Side-chain swaps in a nanobody against an ABM domain protein

The target is an ABM domain-containing protein from a Pseudomonadales bacterium.

Target sequence: MYKVLVILKVANFDALKEFESKASELMSRYNGKIVKAFETVRNSNGTGEEVHLIEFQDENCFKNYRSDLWHTENKKLRDLAISETEIILNSREKTYP

Starting nanobody, numbered sequentially along the chain: EVQLVESGGGLVQAGGSLRLFCAASGFTVSDYSIAWLRQAPGKRREWVALIYEDGDTRYADSVKDRFTISRDNAKNTVSLQMNSLKPEDTAIYFCARDEWFGPDLWGQGTQVTVSS

In silico complex, binder last:
Amino acid sequence: MYKVLVILKVANFDALKEFESKASELMSRYNGKIVKAFETVRNSNGTGEEVHLIEFQDENCFKNYRSDLWHTENKKLRDLAISETEIILNSREKTYP
Amino acid sequence: EVQLVESGGGLVQAGGSLRLFCAASGFTVSDYSIAWLRQAPGKRREWVALIYEDGDTRYADSVKDRFTISRDNAKNTVSLQMNSLKPEDTAIYFCARDEWFGPDLWGQGTQVTVSS
Repeated sequence: MYKVLVILKVANFDALKEFESKASELMSRYNGKIVKAFETVRNSNGTGEEVHLIEFQDENCFKNYRSDLWHTENKKLRDLAISETEIILNSREKTYP
Repeated sequence: EVQLVESGGGLVQAGGSLRLFCAASGFTVSDYSIAWLRQAPGKRREWVALIYEDGDTRYADSVKDRFTISRDNAKNTVSLQMNSLKPEDTAIYFCARDEWFGPDLWGQGTQVTVSS
């Protein structure tokens, strides 16, 4: 599995819910999914942060998802929902005793 | 100022070749995924070729084995070599910088016309 961490600065949580619903559907076409989603900050003005662990079958699947023109077509909704994105590629899960 | 400028378009006979160039200013091309897309009249924009930050490349099935995307880091450019051109390759060709999930910077486009 190819694991990617996505750190999102959230501009609008309602818009994020709509966006991620659509993005999850596209991810599944490329053998990907959101494995975990953590709300890490929620500010009183409706902004915040989330951290997502997403997985794809392999790196090729992630690259194909990344390059889909759907992202261009949905950029307005994405920009309403998300103000910043940080991507950490090829993450590995660890366990501590 | 951050921009992309395409060049190299023109009129070419079917079966011919053409090389497009995408010059970047204000950023380093190897830090981003750079794509070529095209749009024919009355059609949706479609991707053609990509070069990822690590140098890996992808092509649309319709252009595979005929088109080659490459990057020149010293000149801060990306190019598209187009061989065995067909009339259906006629379009405005755009280069775009891809900031993860979608393009965030576009060039103005260069016209490619393939006559039969």

All structures and outcomes here are model predictions, and none has been checked by experiment.

1. What does G102E do in the nanobody's CDR3? Predicted affinity is lower. Neither the glycine nor the glutamate version settles into a reliable position on the target, so contacts cannot explain the difference. The starting sequence remains the working design.

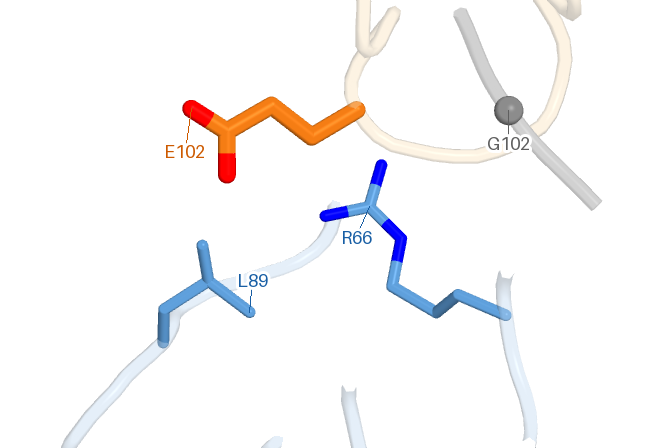
G102E near target Arg66 and Leu89, with the old binder overlaid on the new pose, the old side chain in gray, the new in orange and target residues in blue. Only one of the repeated predictions is pictured each time, with dashes for its possible hydrogen bonds; the text follows the consensus of the predictions, so the two can differ.

2. How does a hydrophobic residue, G102L, fare at the same spot? It is predicted to destabilize the complex. The binding position is again too uncertain to interpret, and Gly102 stays.

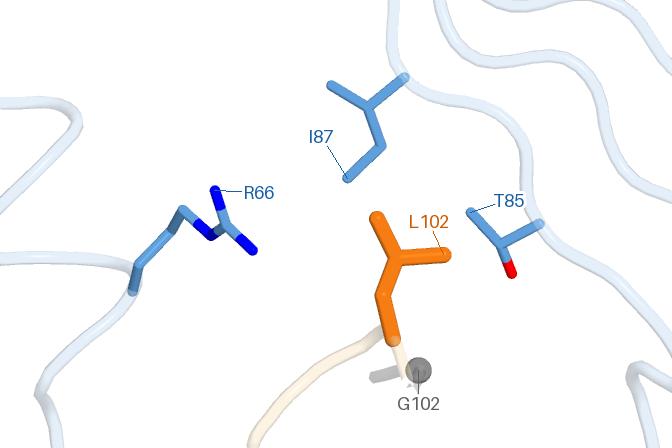
G102L with target Arg66, Thr85 and Ile87, the old binder overlaid on the new pose.

3. What happens one residue along CDR3, with P103V? Predicted affinity is much higher. The nanobody now has a credible pose, in which the backbone of Val103 hydrogen-bonds to Thr72 on a target helix. Unlike proline, valine has a backbone NH and no ring restricting the chain, and either difference may let the loop fit. The swap joins the working design.

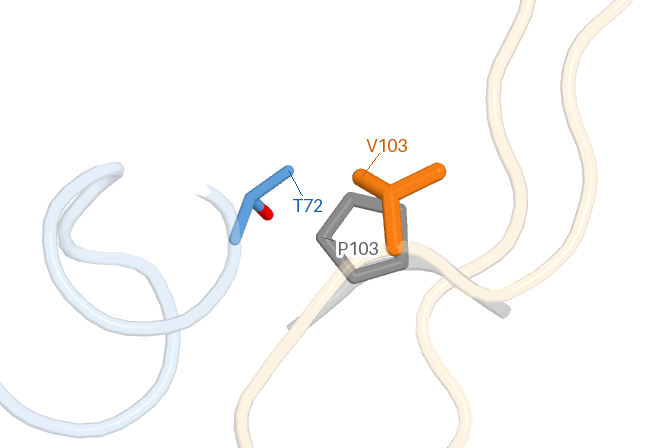
P103V beside target Thr72.

4. What comes of D98Y, also in CDR3? The swap is predicted to destabilize the complex. Asp98 forms a salt bridge with target Arg66, whereas the neutral tyrosine rests against target Ser67. The binder's Trp100 gains a backbone hydrogen bond to Arg66 but leaves target Phe62, and its Tyr52 loses a hydrogen bond to Ser67. The bulky ring may be unsettling its neighbors, and Asp98 is retained.

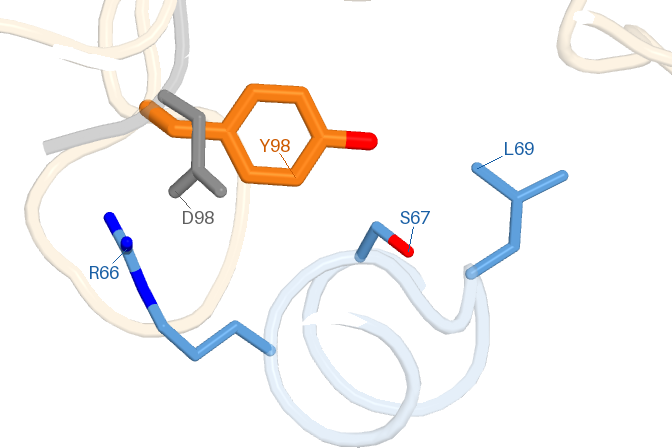
D98Y with target Arg66, Ser67 and Leu69.

5. What is the effect of Y52F in CDR2? Predicted affinity is essentially unchanged. Tyr52 lies against target Lys63 and hydrogen-bonds to its backbone and to target Ser67. Phenylalanine gives up those bonds but lies along both Lys63 and target Arg66. Nearby contacts shuffle, and binder Asp98 loses its salt bridge. The ring seems to matter more than the hydroxyl, but with nothing gained, Tyr52 stays.

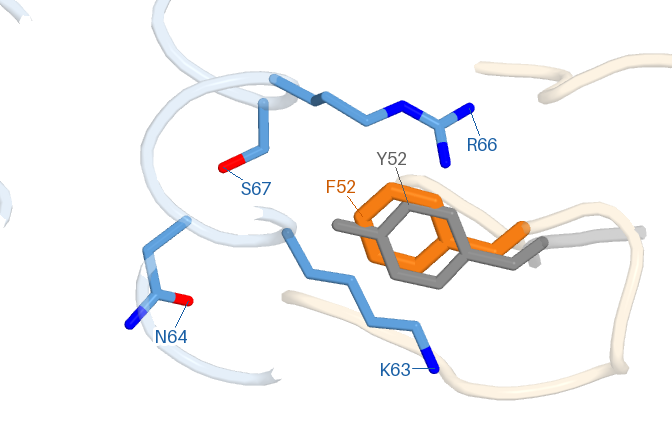
Y52F with target Lys63, Asn64, Arg66 and Ser67.

6. Back in CDR3, how does F101Q turn out? Predicted affinity falls steeply. Phe101 nestles among target Phe62, Tyr65, Arg66, His71, Arg78 and Ile87, and with glutamine the nanobody has no dependable placement. A flexible, polar amide is probably a poor substitute among these rings and hydrocarbon stretches, so the swap is dropped.

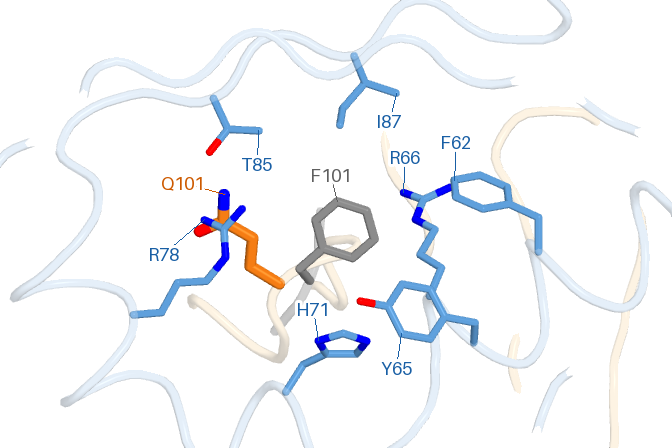
F101Q overlaid on the earlier design's pose, with target Phe62, Tyr65, Arg66, His71, Arg78, Thr85 and Ile87.

7. What follows from D56Q in CDR2? It is predicted to destabilize the complex greatly. Asp56 makes a salt bridge with target Lys63, and the glutamine variant cannot be placed with confidence. Glutamine is longer and uncharged, so losing the charge pairing is a plausible cause. Asp56 remains.

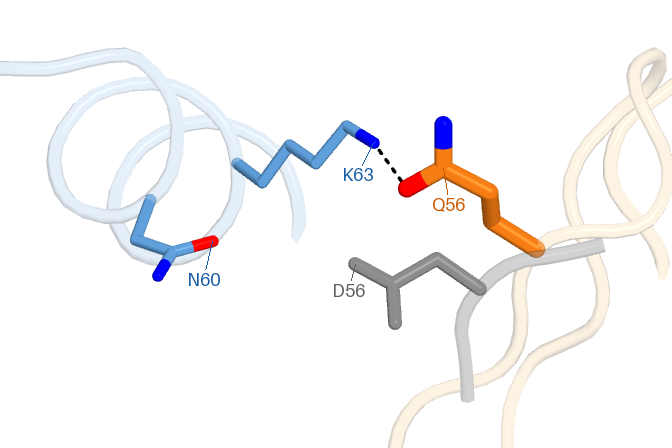
D56Q with target Asn60 and Lys63.

8. How does a different ring at position 52, Y52H, compare? Predicted affinity is far lower. Histidine leans on target Arg66 but loses tyrosine's hydrogen bonds and its packing against target Lys63. Binder Leu37 leaves target Leu69 and the Asp98 salt bridge breaks, but both also happen with phenylalanine. The smaller, more polar ring's failure to cover Lys63 is therefore the likelier explanation, and tyrosine is kept.

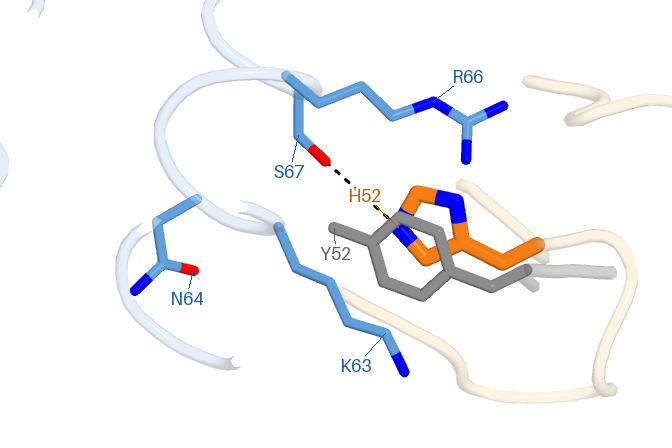
Y52H with target Lys63, Asn64, Arg66 and Ser67.

9. What does D54P bring to CDR2? The model predicts a strongly destabilized complex. Asp54 sits near the like-charged target Glu59 but also forms a salt bridge with target Lys63. Proline removes both the repulsion and the attraction while constraining the backbone, and the pose becomes uncertain. The lost bridge or the stiffer loop could be responsible, and Asp54 stays.

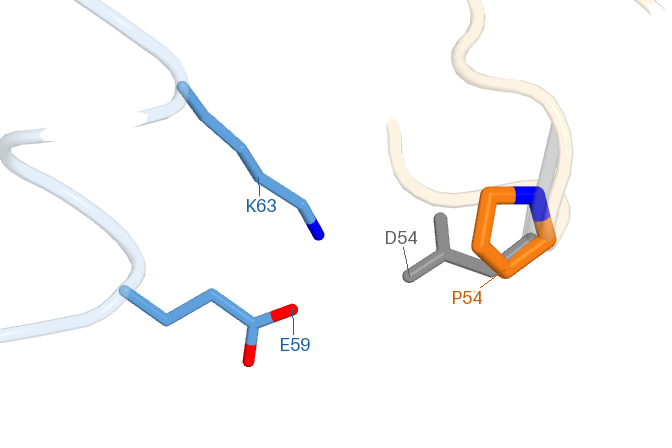
D54P overlaid on the earlier design's pose, with target Glu59 and Lys63.

10. And what of F101N in CDR3? Predicted affinity is much lower. Asparagine, like glutamine, leaves no trustworthy pose, presumably because a small polar group cannot fill the space between target Phe62, Tyr65, His71 and their neighbors. Phe101 is retained.

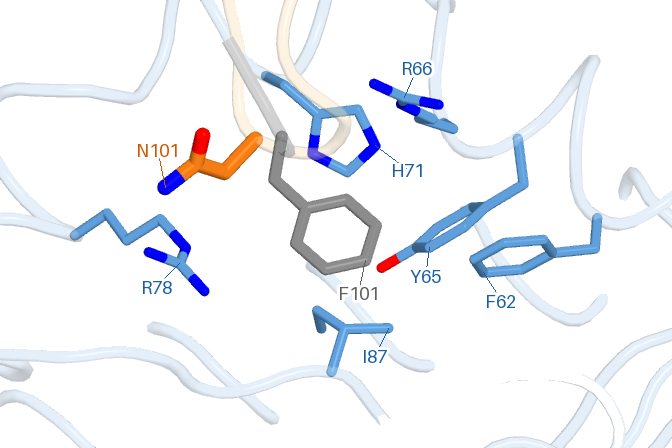
F101N overlaid on the earlier design's pose, with target Phe62, Tyr65, Arg66, His71, Arg78 and Ile87.

11. What happens with L50Y in CDR2? This swap is predicted to stabilize the complex. Leucine only grazes target Ser67, while tyrosine sits firmly against it. Binder Ser33 gains a hydrogen bond to target Arg66, Tyr52 comes to rest on that arginine, and binder Arg58 meets target Lys63. The larger ring apparently seats this face more snugly, even though the binder's Leu37 contact and Asp98 salt bridge are lost. Tyr50 joins Val103 in the working design.

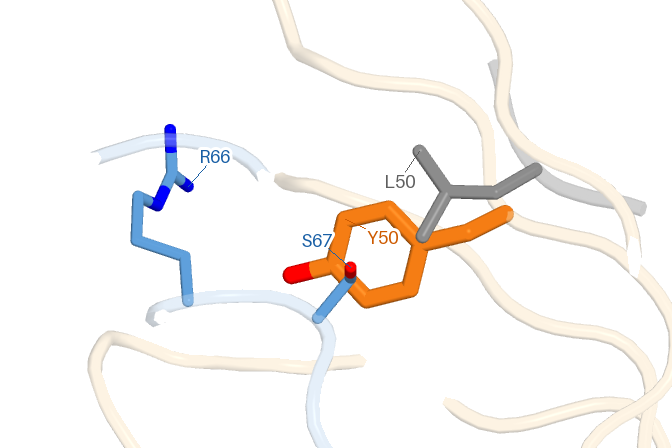
L50Y with target Arg66 and Ser67.

12. How does the updated design respond to F101L in CDR3? Predicted affinity goes down. Phenylalanine now touches target Phe62, Tyr65, His71, Arg78 and Ile87, of which leucine keeps only His71. Being hydrophobic is apparently not enough without the ring's reach and flat shape, so Phe101 stays.

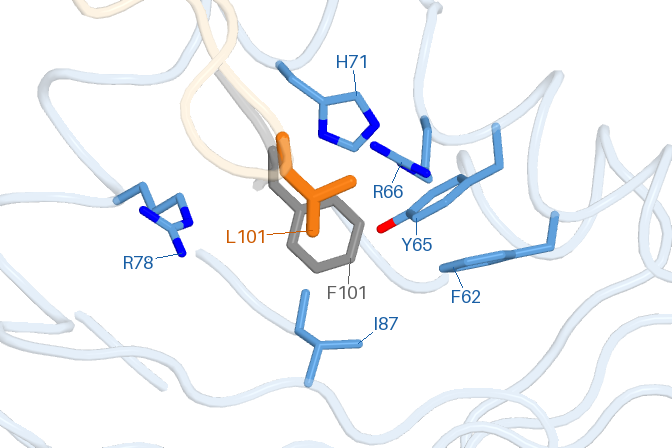
F101L with target Phe62, Tyr65, Arg66, His71, Arg78 and Ile87.

13. What does Y50I do in CDR2? It is predicted to destabilize the complex severely. Tyrosine lies against target Ser67, but with isoleucine the model cannot settle on a pose. A shorter side chain, branched next to the backbone, may fit here even less well than the original leucine. Tyr50 remains.

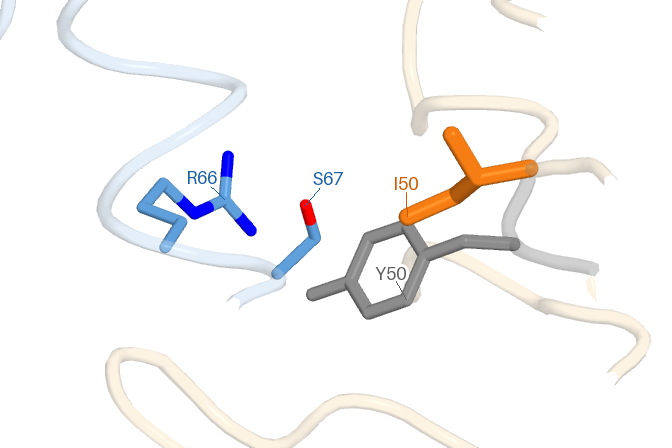
Y50I with target Arg66 and Ser67.

14. What is the result of D104F in CDR3? Predicted affinity drops sharply. Aspartate only brushes target Lys75, and phenylalanine only brushes target Thr72. The neighboring binder Val103, however, shifts toward Lys75 and loses both its hydrogen bond and its packing with Thr72. That displacement probably outweighs the restored salt bridge between binder Asp98 and target Arg66, and the swap is discarded.

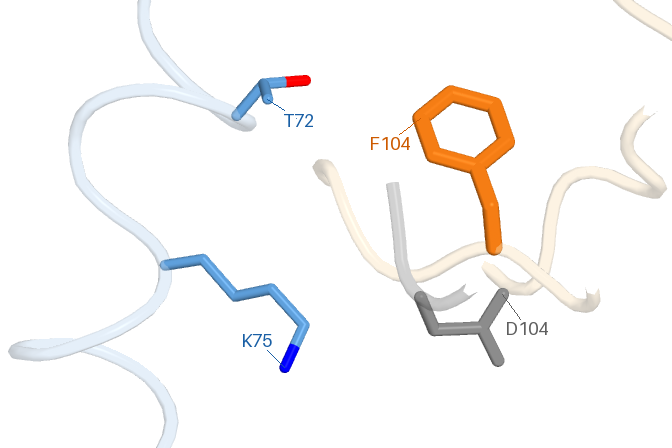
D104F with target Thr72 and Lys75.

15. How does R58W play out in CDR2? Predicted affinity is far lower. Arg58 hydrogen-bonds to target Asn60 and Asn64 and lies along target Lys63, whereas the tryptophan variant has no reliable pose. A rigid indole probably cannot mimic arginine's long reach and multiple hydrogen-bond donors, so Arg58 is kept.

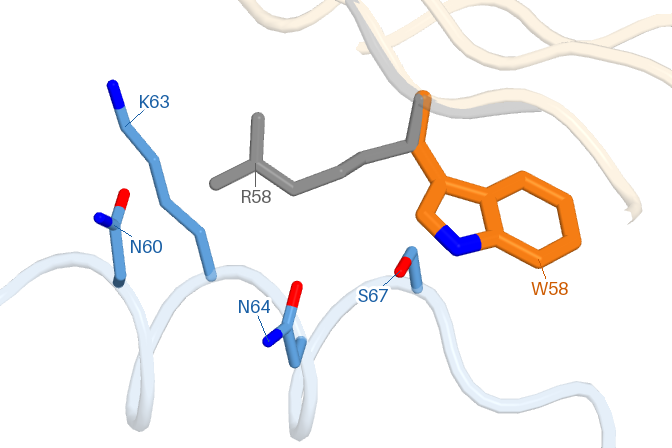
R58W overlaid on the earlier design's pose, with target Asn60, Lys63, Asn64 and Ser67.

16. Where does Y50P leave the design? The complex is predicted to be greatly destabilized. Proline scarcely reaches target Ser67, and binder Ser33 loses its hydrogen bond to target Arg66. Binder Trp47 moves against Ser67 and target Leu69, and the Asp98 salt bridge returns, without making up the loss. Proline likely leaves tyrosine's space underfilled and may also strain the backbone. Tyr50 stays.

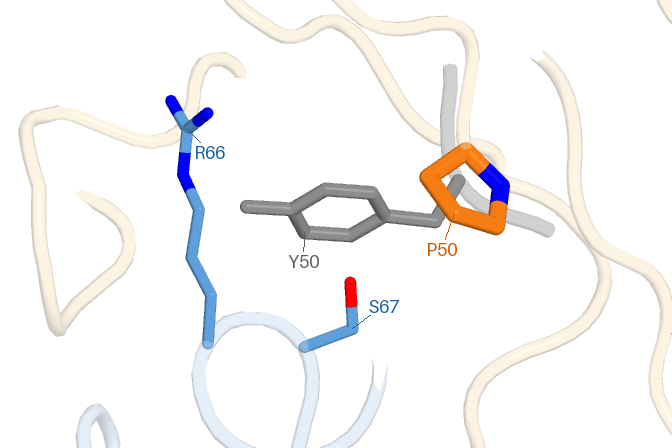
Y50P with target Arg66 and Ser67.

17. What does an added hydroxyl, F101Y, do in CDR3? Predicted affinity is lower. Tyrosine contacts target Arg78 and Thr85 but leaves target Phe62, Tyr65, His71 and Ile87. Binder Val103 also stops packing against target Thr72, and binder Arg58 against target Lys63. The hydroxyl may be too bulky or polar for phenylalanine's niche, and the working design is unchanged.

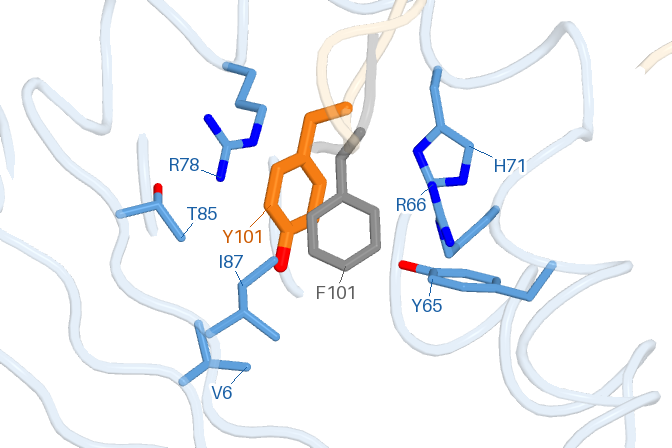
F101Y with target Val6, Tyr65, Arg66, His71, Arg78, Thr85 and Ile87.

18. What does G102H do in CDR3? The prediction is a much less stable complex. Gly102 skims target His71, Thr72 and Lys75, while histidine merely grazes target Arg78. Binder Val103 loses its hold on Thr72, and framework Arg44 loses its salt bridge to target Glu73. With glutamate and leucine also unfavorable in the starting design, this loop may need glycine's small size or flexibility. Gly102 stays.

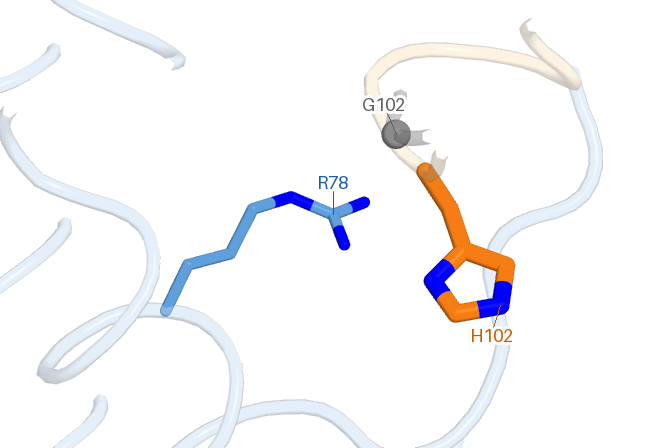
G102H with target Arg78, the old binder overlaid on the new pose.

The best design overall carries P103V and L50Y. Its predicted affinity is far higher than that of the start, and its modelled interface is moderately confident.

Final sequence: EVQLVESGGGLVQAGGSLRLFCAASGFTVSDYSIAWLRQAPGKRREWVAYIYEDGDTRYADSVKDRFTISRDNAKNTVSLQMNSLKPEDTAIYFCARDEWFGVDLWGQGTQVTVSS

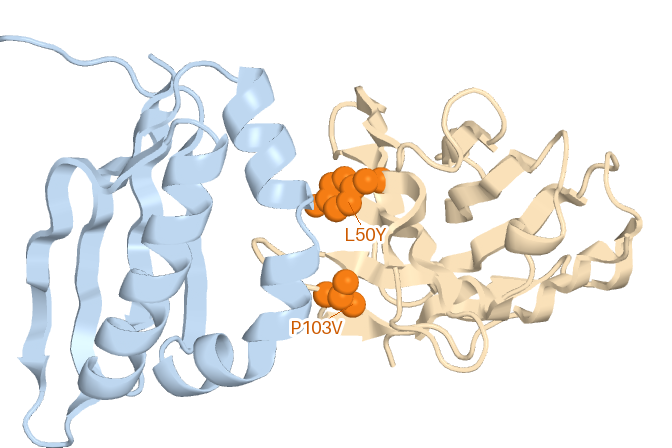
The whole final complex, with the target in pale blue, the binder in pale orange and the side chains that differ from the start as orange spheres.

Against this target, the predictions favor a CDR3 that sets Phe101 among the target's helical Phe62, Tyr65, His71 and Arg78 and its strand residue Ile87. Smaller, polar and hydroxyl-bearing replacements all fare worse. The rest of the loop does best with glycine at 102, aspartate at 98 and 104, and valine at 103, whose backbone bonds to target Thr72. Binder Trp100 also packs against target Phe62, Arg66, Ile87 and Leu89, though it is never varied.

In CDR2, the predictions favor tyrosine at 50 against target Ser67, and tyrosine or phenylalanine at 52 across target Lys63 and Arg66. They also favor Asp54 and Asp56 paired with Lys63, and Arg58 reaching target Asn60 and Asn64. The binder's Ser33 and Glu53 engage Arg66, and its framework Arg44 and Trp106 meet target Glu73 and Thr72, but their value is not tested separately.

The changes to avoid, by these predictions, are proline at binder positions 50, 54 or 103, smaller residues in place of the contacting aromatic rings, loss of the charges around target Lys63, and bulk that pulls CDR3 off target Thr72. A single salt bridge is a poor guide, since the one from binder Asp98 to target Arg66 is absent from the best design and present in much poorer ones.